# Side-chain changes in a nanobody directed at a Granulicella TetR-family regulator

The starting design was a 122-residue nanobody (VHH) that could not be placed reliably on its target, a TetR-family transcriptional regulator from Granulicella. All structures and outcomes described here were computed, and none was measured in the laboratory.

Target sequence: MEQVEAQVEAVDTREPIDPRVRRTRQMLQNALDQLLSEKDFDKISVQDIADKATLHRATFYDHYPDKFALLECLVGGRFRGLLAKRNISFSGCDGALQAIALGVCDFITSIPGADCGSQRQLEGHMESAVIAVVRRILLEGMAKHPPVSMRPELIASAASWAIYGVAKEWMHTPKRPPAEEIVTKIEKLVSPILSAGR

Starting nanobody: QVQLQESGGGLVQAGGSLRLSCAASGSTSDIDRMGWYRQAPGKEREFVATIYSDGSTNYADSVKGRFTISRDNAKNTVYLQMNSLKPEDTAVYYCAVAESVGGYPTFFFQYWGQGTQVTVSS

Predicted starting complex, target first:
């Protein structure tokens, strides 16, 4: 259990225990969300974020090393919230992979095209945040029935990238089918990966 | 799909007022937020104002106190009341709409109008 959590993400997206820390992080995330409507991410400074949140710049650095870490936490938190609203179980029940894949498809359709110069960099960070959440969910699910012949981190990494990669390919398909259809194919492709260590 | 049609642009003297409207049609059941952007010739598109489904608003510093955004959810229409207009406000004004996808709030606008010209003479 400790081994799995220690290896899940570069940025810890768990809810903070201290209510003041949680409130401050939410204020910073809301500030970034509002600023993203105003200008391109590459033109948003840490000072802009602190000012919008009505906090000192030093307070930002108490919580995040840079604006990219803040972005990844904002995206990851929203994705986790989406999964929770859909009553998706994180305990590895039947249908969990389908629900995760559907959530990834919903997320990808919400990302604007790469028409602006800086939006491709932003898109990459958003992808990384979602993949990290999926990886963590898969690791948590595997902890109940740990693989015996392969590191769970390898399996979770392969599966999370595969889920996202297939969903991204689906998104770029002309006249693409409904997400529910591609989710079935994601299950067929990814289930062997999840079983590889058994 | 959402289609957007702006109206209300035109020529006005400095200090005057205009009211822009933008009607959304098509698949409008999931509209989360609506906004206005503008682009002057040779310049990048810039943010003007947003309004969320809960009525909260956000404005560019250059228009605060002069412009007011509002929406009529029953008509799926967003308005921009522009007062105390300046020559610097001359631009093509674009309406933008973001909708939820599968209940997921999005970060960016997916649908854009064709624009309406606002010209403020000195």

Residues are numbered sequentially along each chain, without an antibody numbering scheme. Each mutant was made from, and compared with, the running best, initially the starting design.

## 1. Tyr104 to His

Changing Tyr104 to His in CDR3 was predicted to impair binding. The ring became smaller and more polar, but neither design had a dependable pose from which to explain the loss.

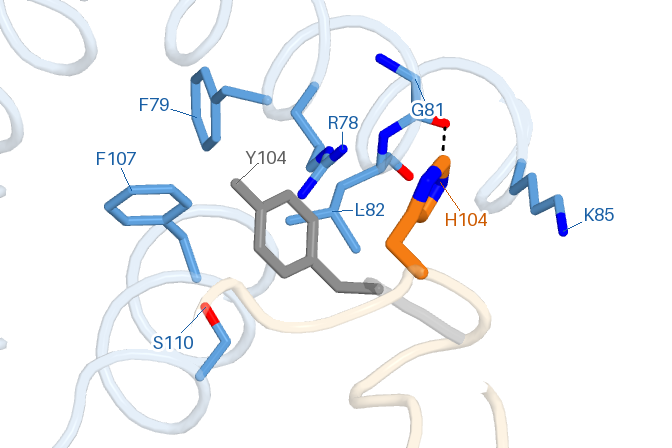
Tyr104 to His near target Arg78, Phe79 and Leu82, with the old side chain gray, the new one orange and target residues blue. The close-ups each come from a single predicted structure, whose polar contacts are dashed; the text goes by what most predictions agree on, which may be fewer bonds.

## 2. Arg33 to Met

Replacing Arg33 of CDR1 with Met was predicted to be damaging. This removed a positive charge, although no lost partner could be identified while the placement remained uncertain.

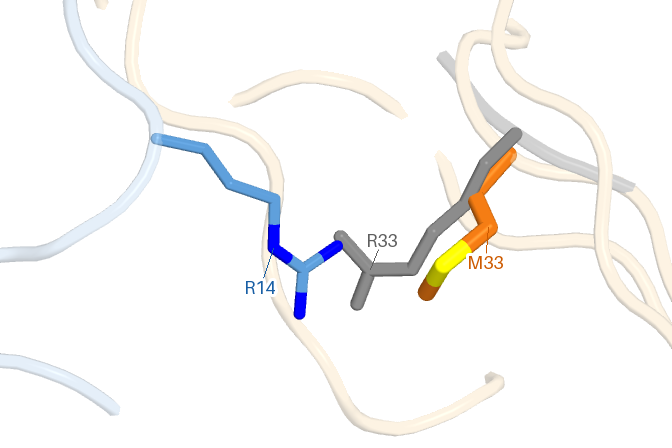
Arg33 to Met near target Arg14, with the old binder laid onto the new pose.

## 3. Gly102 to Tyr and Phe107 to Lys

Two CDR3 changes, Gly102 to Tyr and Phe107 to Lys, were together predicted to impair binding. One added bulk and the other exchanged a hydrophobic ring for a charge. No reliable pose emerged, and their effects could not be separated.

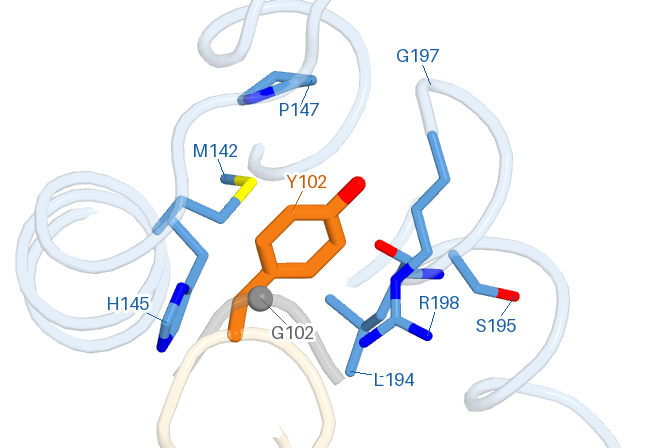
Gly102 to Tyr near target Met142, His145 and Leu194, with the old binder laid onto the new pose.

## 4. Gly102 to Glu

On its own, Gly102 to Glu was predicted to be damaging. Losing glycine may have restricted the CDR3 backbone, but the unsettled pose left this conjectural.

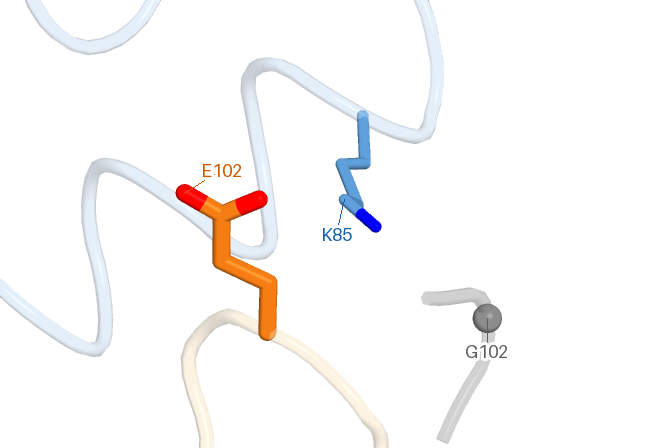
Gly102 to Glu near target Lys85, with the old binder laid onto the new pose.

## 5. Tyr104 to Leu and Thr106 to Asp

Combining Tyr104 to Leu with Thr106 to Asp was predicted to impair binding. CDR3 lost an aromatic ring and gained a negative charge, with no trustworthy contacts to show which mattered.

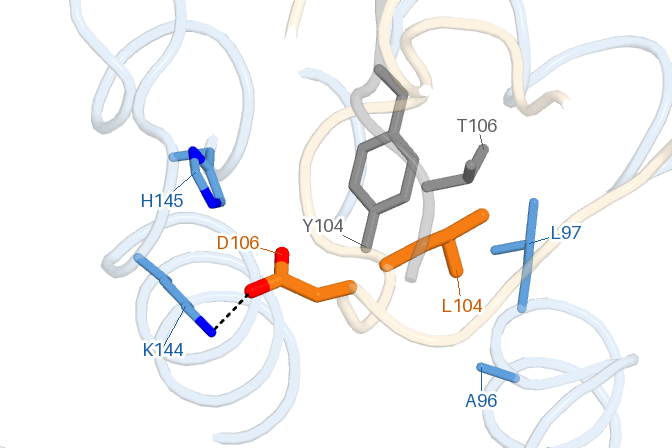
Tyr104 to Leu and Thr106 to Asp near target Ala96, Leu97, Lys144 and His145, with the old binder laid onto the new pose.

## 6. Thr106 to Ile and Phe108 to Gly

The CDR3 pair Thr106 to Ile and Phe108 to Gly was predicted to be damaging. Removing a large hydrophobic side chain could have been costly, but the pose stayed uncertain and neither change was isolated.

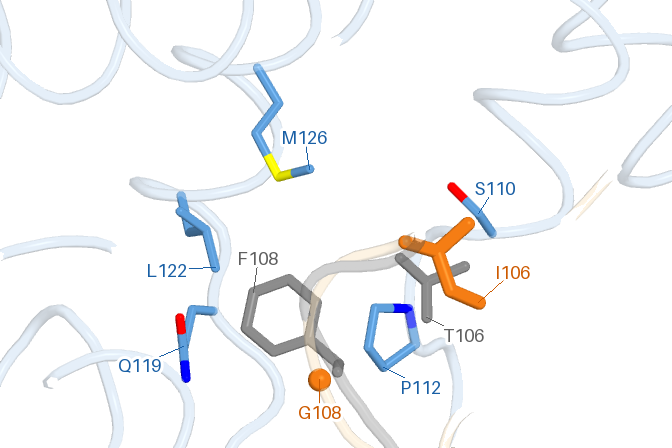
Thr106 to Ile and Phe108 to Gly near target Ser110, Pro112 and Leu122.

## 7. Asn58 to Arg

In CDR2, Asn58 to Arg was predicted to impair binding. The longer, charged side chain brought no well-defined placement, and the starting design remained the running best.

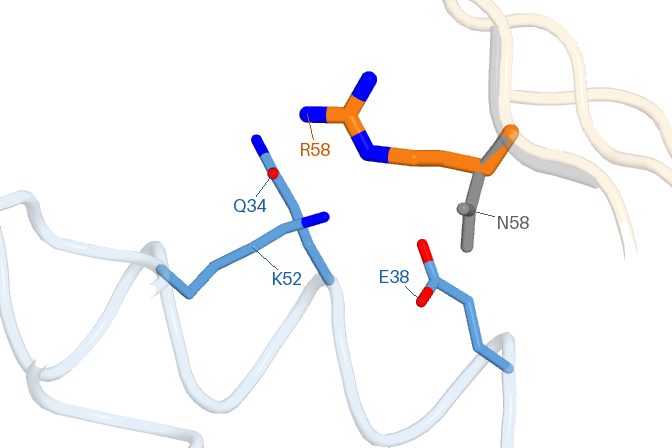
Asn58 to Arg near target Gln34, Glu38 and Lys52, with the old binder laid onto the new pose.

## 8. Phe107 to Leu

Changing the nanobody's Phe107 to Leu was predicted to improve binding greatly. A defined pose now appeared, with this CDR3 leucine resting against Leu74 in a target helix. A compact aliphatic side chain probably fitted this hydrophobic spot better than the broad ring. The mutant became the running best.

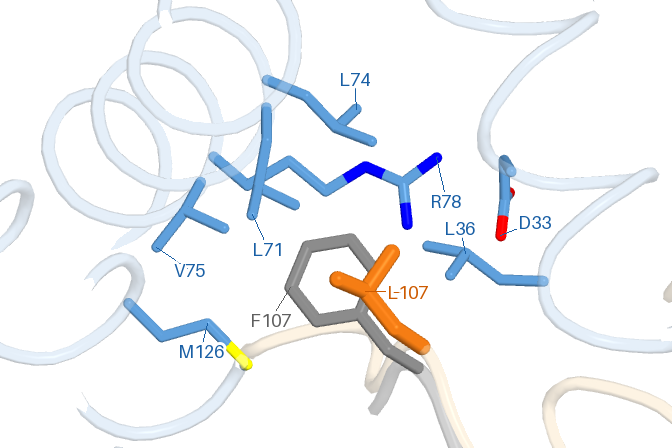
Phe107 to Leu among target Leu36, Leu71, Leu74 and Val75.

## 9. Leu107 to His

Leu107 to His was predicted to be severely damaging. Where leucine had contacted target Leu74, histidine left the nanobody without a reliable pose. A polar ring apparently suited this surface poorly, and leucine was retained.

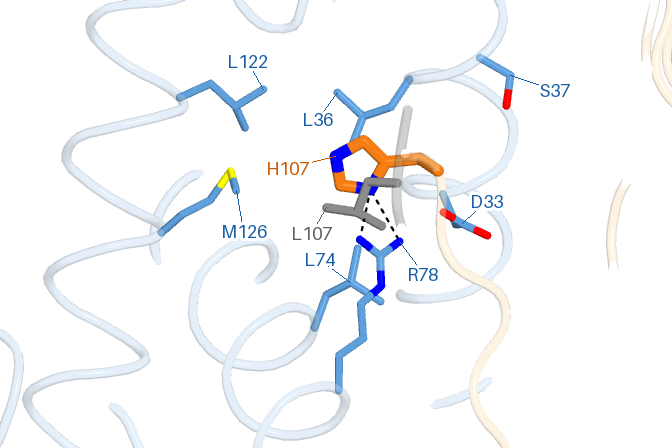
Leu107 to His near target Leu36, Leu74 and Arg78.

## 10. Tyr52 to Arg

In CDR2, Tyr52 to Arg was predicted to be tolerated, with essentially no difference in binding. Tyrosine had lain against target Gln34, whereas arginine formed a salt bridge with target Asp33 but also approached the like-charged Arg78. Meanwhile, the nanobody's Arg33 ceased to lie near Arg78. Attraction and repulsion may have roughly balanced, and the change was not carried forward.

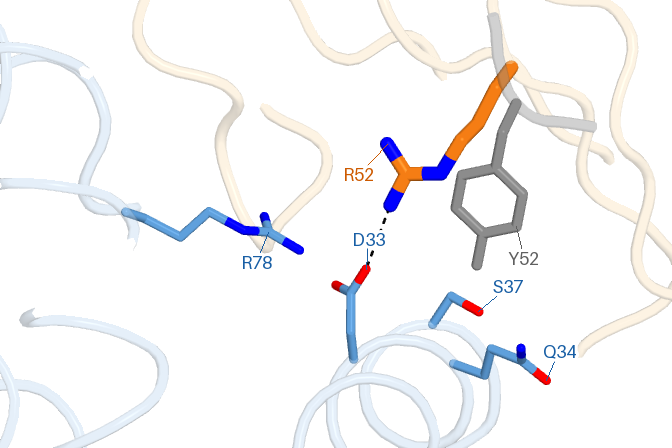
Tyr52 to Arg beside target Asp33, Gln34 and Arg78.

## 11. Pro105 to Gln

Pro105 to Gln in CDR3 was predicted to improve binding. Proline had packed against target Arg78, and glutamine kept that contact while adding a hydrogen bond to it through the backbone. The gain may therefore have come from a less constrained main chain more than from the side-chain amide. This mutant became the running best.

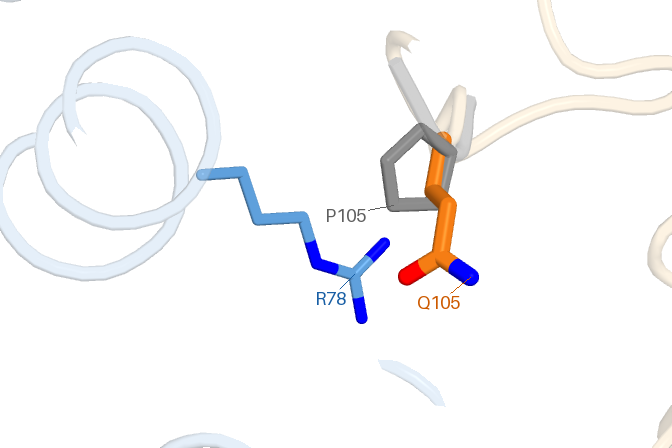
Pro105 to Gln beside target Arg78.

## 12. Tyr104 to Ile

Tyr104 to Ile was predicted to impair binding severely. The tyrosine had nestled among target Arg78, Phe79, Leu82, Phe107 and Ser110, and with isoleucine the pose was no longer dependable. Hydrophobicity alone seemed insufficient, presumably because a short, branched side chain could not span this patch. Tyrosine stayed.

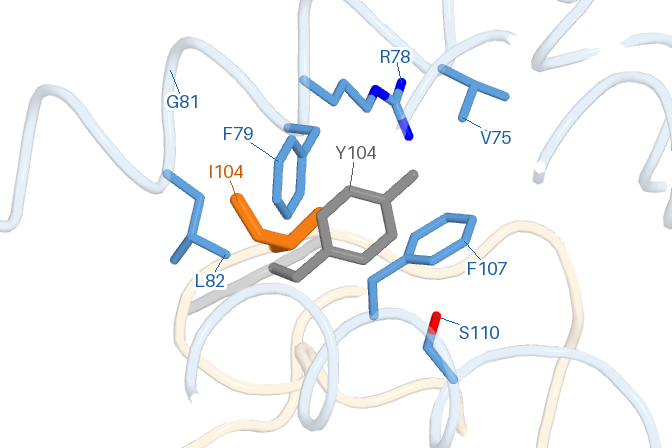
Tyr104 to Ile near target Arg78, Phe79, Leu82 and Phe107, with the mutant laid onto the earlier design's pose.

## 13. Tyr52 to Asn and Phe108 to Leu

Together, Tyr52 to Asn and Phe108 to Leu were predicted to be advantageous. Tyr52 had only grazed target Asp33, Gln34 and Ser37, and asparagine made no persistent contact. Leu108 preserved the packing against target Pro112 and Leu122 but gave up Met126.

Elsewhere, framework Glu44 gained a salt bridge with target Lys43, Thr106 a hydrogen bond to the backbone of target Ser110, and Leu107 a contact with target Asp33. The nanobody's Arg33 no longer lay close to target Arg78, while Phe47 lost its contact with target Ser37 and Asn58 its bond to target Lys52. The smaller side chains perhaps allowed a better overall seating, although neither could be credited alone. Both were carried forward.

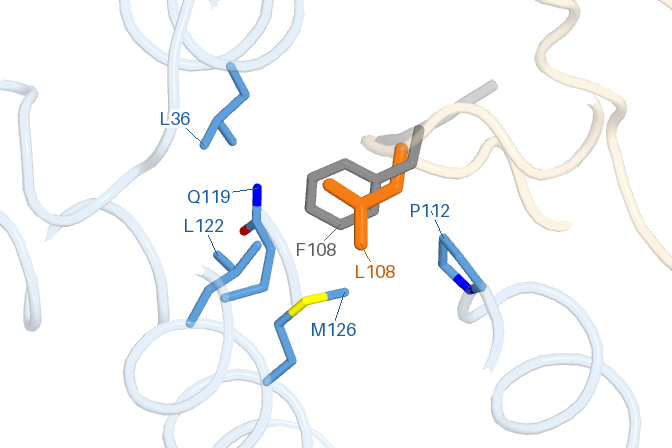
Phe108 to Leu near target Pro112, Leu122 and Met126.

## 14. Thr106 to Pro

Thr106 to Pro was predicted to improve binding, giving a new running best. Threonine's hydrogen bond to the backbone of target Ser110 disappeared, and proline only brushed Arg78 and Ser110. The contacts did not explain the gain; proline may have stiffened CDR3 in a suitable shape.

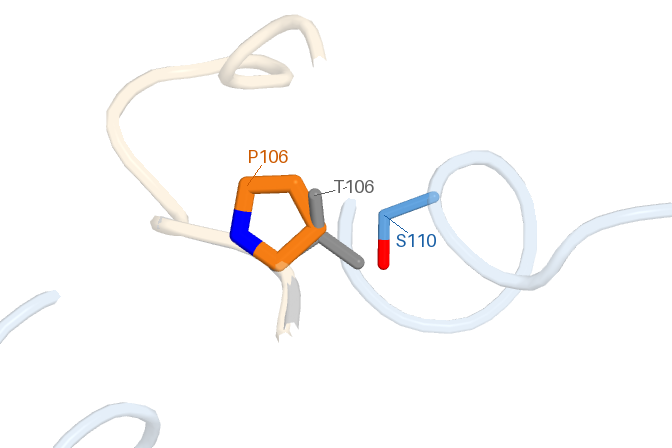
Thr106 to Pro beside target Ser110.

## 15. Leu107 to Met and Leu108 to Ile

Pairing Leu107 to Met with Leu108 to Ile was predicted to be highly damaging. Leu107 had contacted target Asp33, Leu36 and Leu74; methionine lost Asp33 but additionally reached Leu71, Val75 and Met126. Ile108 still met target Pro112 and Leu122.

However, framework Tyr37 lost its packing on target Ser37, Gly102 its backbone hydrogen bond to target Arg86, and Tyr104 its contact with target Leu82. Broader local packing seemed to come at the expense of the surrounding interface, though responsibility could not be assigned to either change. Both leucines were kept.

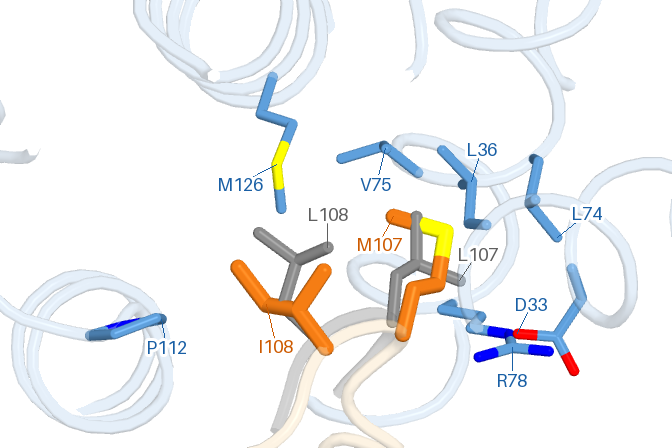
Leu107 to Met and Leu108 to Ile near target Leu36, Leu74, Pro112 and Met126.

## 16. Gly103 to Pro

Gly103 to Pro in CDR3 was predicted to impair binding. Glycine had lightly touched target Leu82 and Lys85, whereas proline made no lasting contact and the pose shifted. The nanobody's Arg33 and Asn52 gained hydrogen bonds to target Gln34, but Tyr37, Glu44 and Asn58 lost their respective interactions with target Ser37, Lys43 and Glu38. The loop probably needed a backbone shape here that proline could not adopt, and glycine was retained.

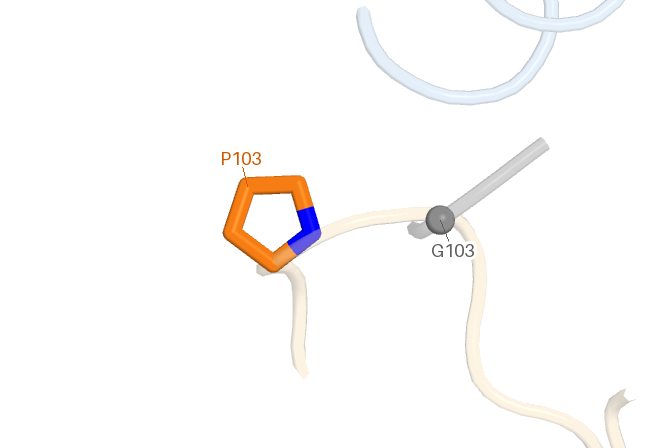
Gly103 to Pro, with the old binder laid onto the new pose and no target residue near enough to draw.

## 17. Tyr104 to Asn

Tyr104 to Asn was predicted to impair binding greatly. In place of tyrosine's broad packing around target Phe79, Leu82 and Phe107, asparagine hydrogen-bonded to the backbone of Arg78 and touched Gly81. The nanobody's Val101 traded target Thr109 for Leu82, Gly102 lost its bond to target Arg86, and Gln105 stopped packing against target Arg78. A small polar side chain apparently could not replace the ring, and the running best stood.

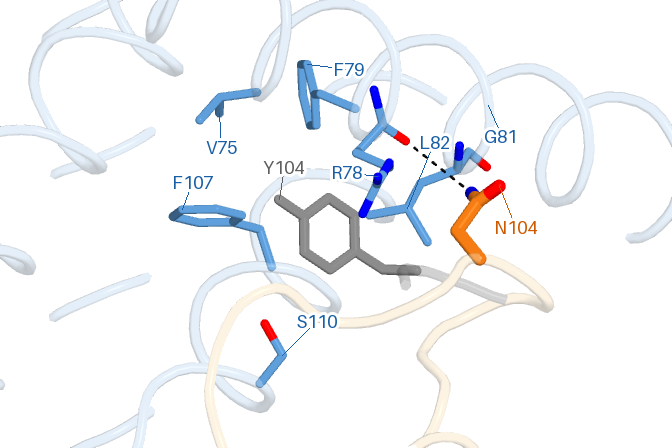
Tyr104 to Asn near target Arg78, Phe79, Gly81, Leu82 and Phe107.

## The final design and what the target favors

The best design overall was mutant 14, carrying Tyr52 to Asn, Pro105 to Gln, Thr106 to Pro, Phe107 to Leu and Phe108 to Leu. Its interface was modelled with confidence, and it was predicted to bind far better than the starting design.

Final nanobody: QVQLQESGGGLVQAGGSLRLSCAASGSTSDIDRMGWYRQAPGKEREFVATINSDGSTNYADSVKGRFTISRDNAKNTVYLQMNSLKPEDTAVYYCAVAESVGGYQPLLFQYWGQGTQVTVSS

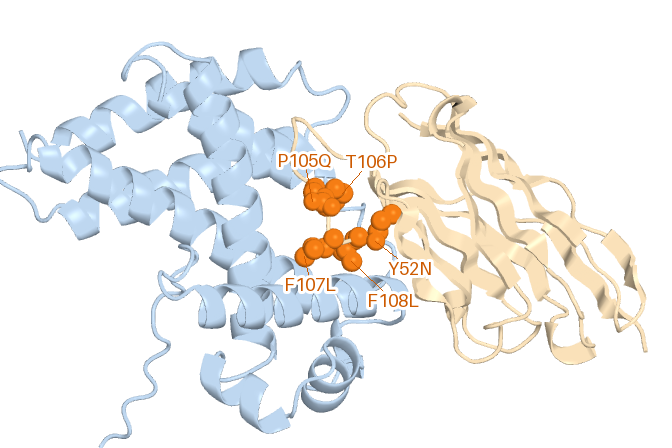
The final complex, with the target pale blue, the binder pale orange and side chains that differ from the start as orange spheres.

The predictions favored a CDR3 that laid hydrophobic side chains against a largely helical site. Its clearest preferences were the large ring of Tyr104, against target Arg78, Phe79, Leu82 and Phe107, and the compact Leu107, against target Leu36 and Leu74. Leu108 covered target Pro112 and Leu122, with Val101, Phe109 and Gln110 adding further packing. Gly102 and Gln105 made backbone hydrogen bonds to target Arg86 and Arg78, while glycine was preferred at 103 and proline at 106.

Outside CDR3, the nanobody's Arg33 and Glu44 supplied charges complementary to target Asp33 and Lys43. Tyr37 engaged target Ser37, Phe47 and Asn58 met target Glu38, and position 52 needed no steady contact.

The predictions argued against smaller or non-aromatic residues at nanobody position 104, rings at 107, the Met107 and Ile108 pair, proline at 103 and, on weaker evidence, replacing Gly102. New contacts were a poor bargain when they came with the loss of these packing and backbone interactions.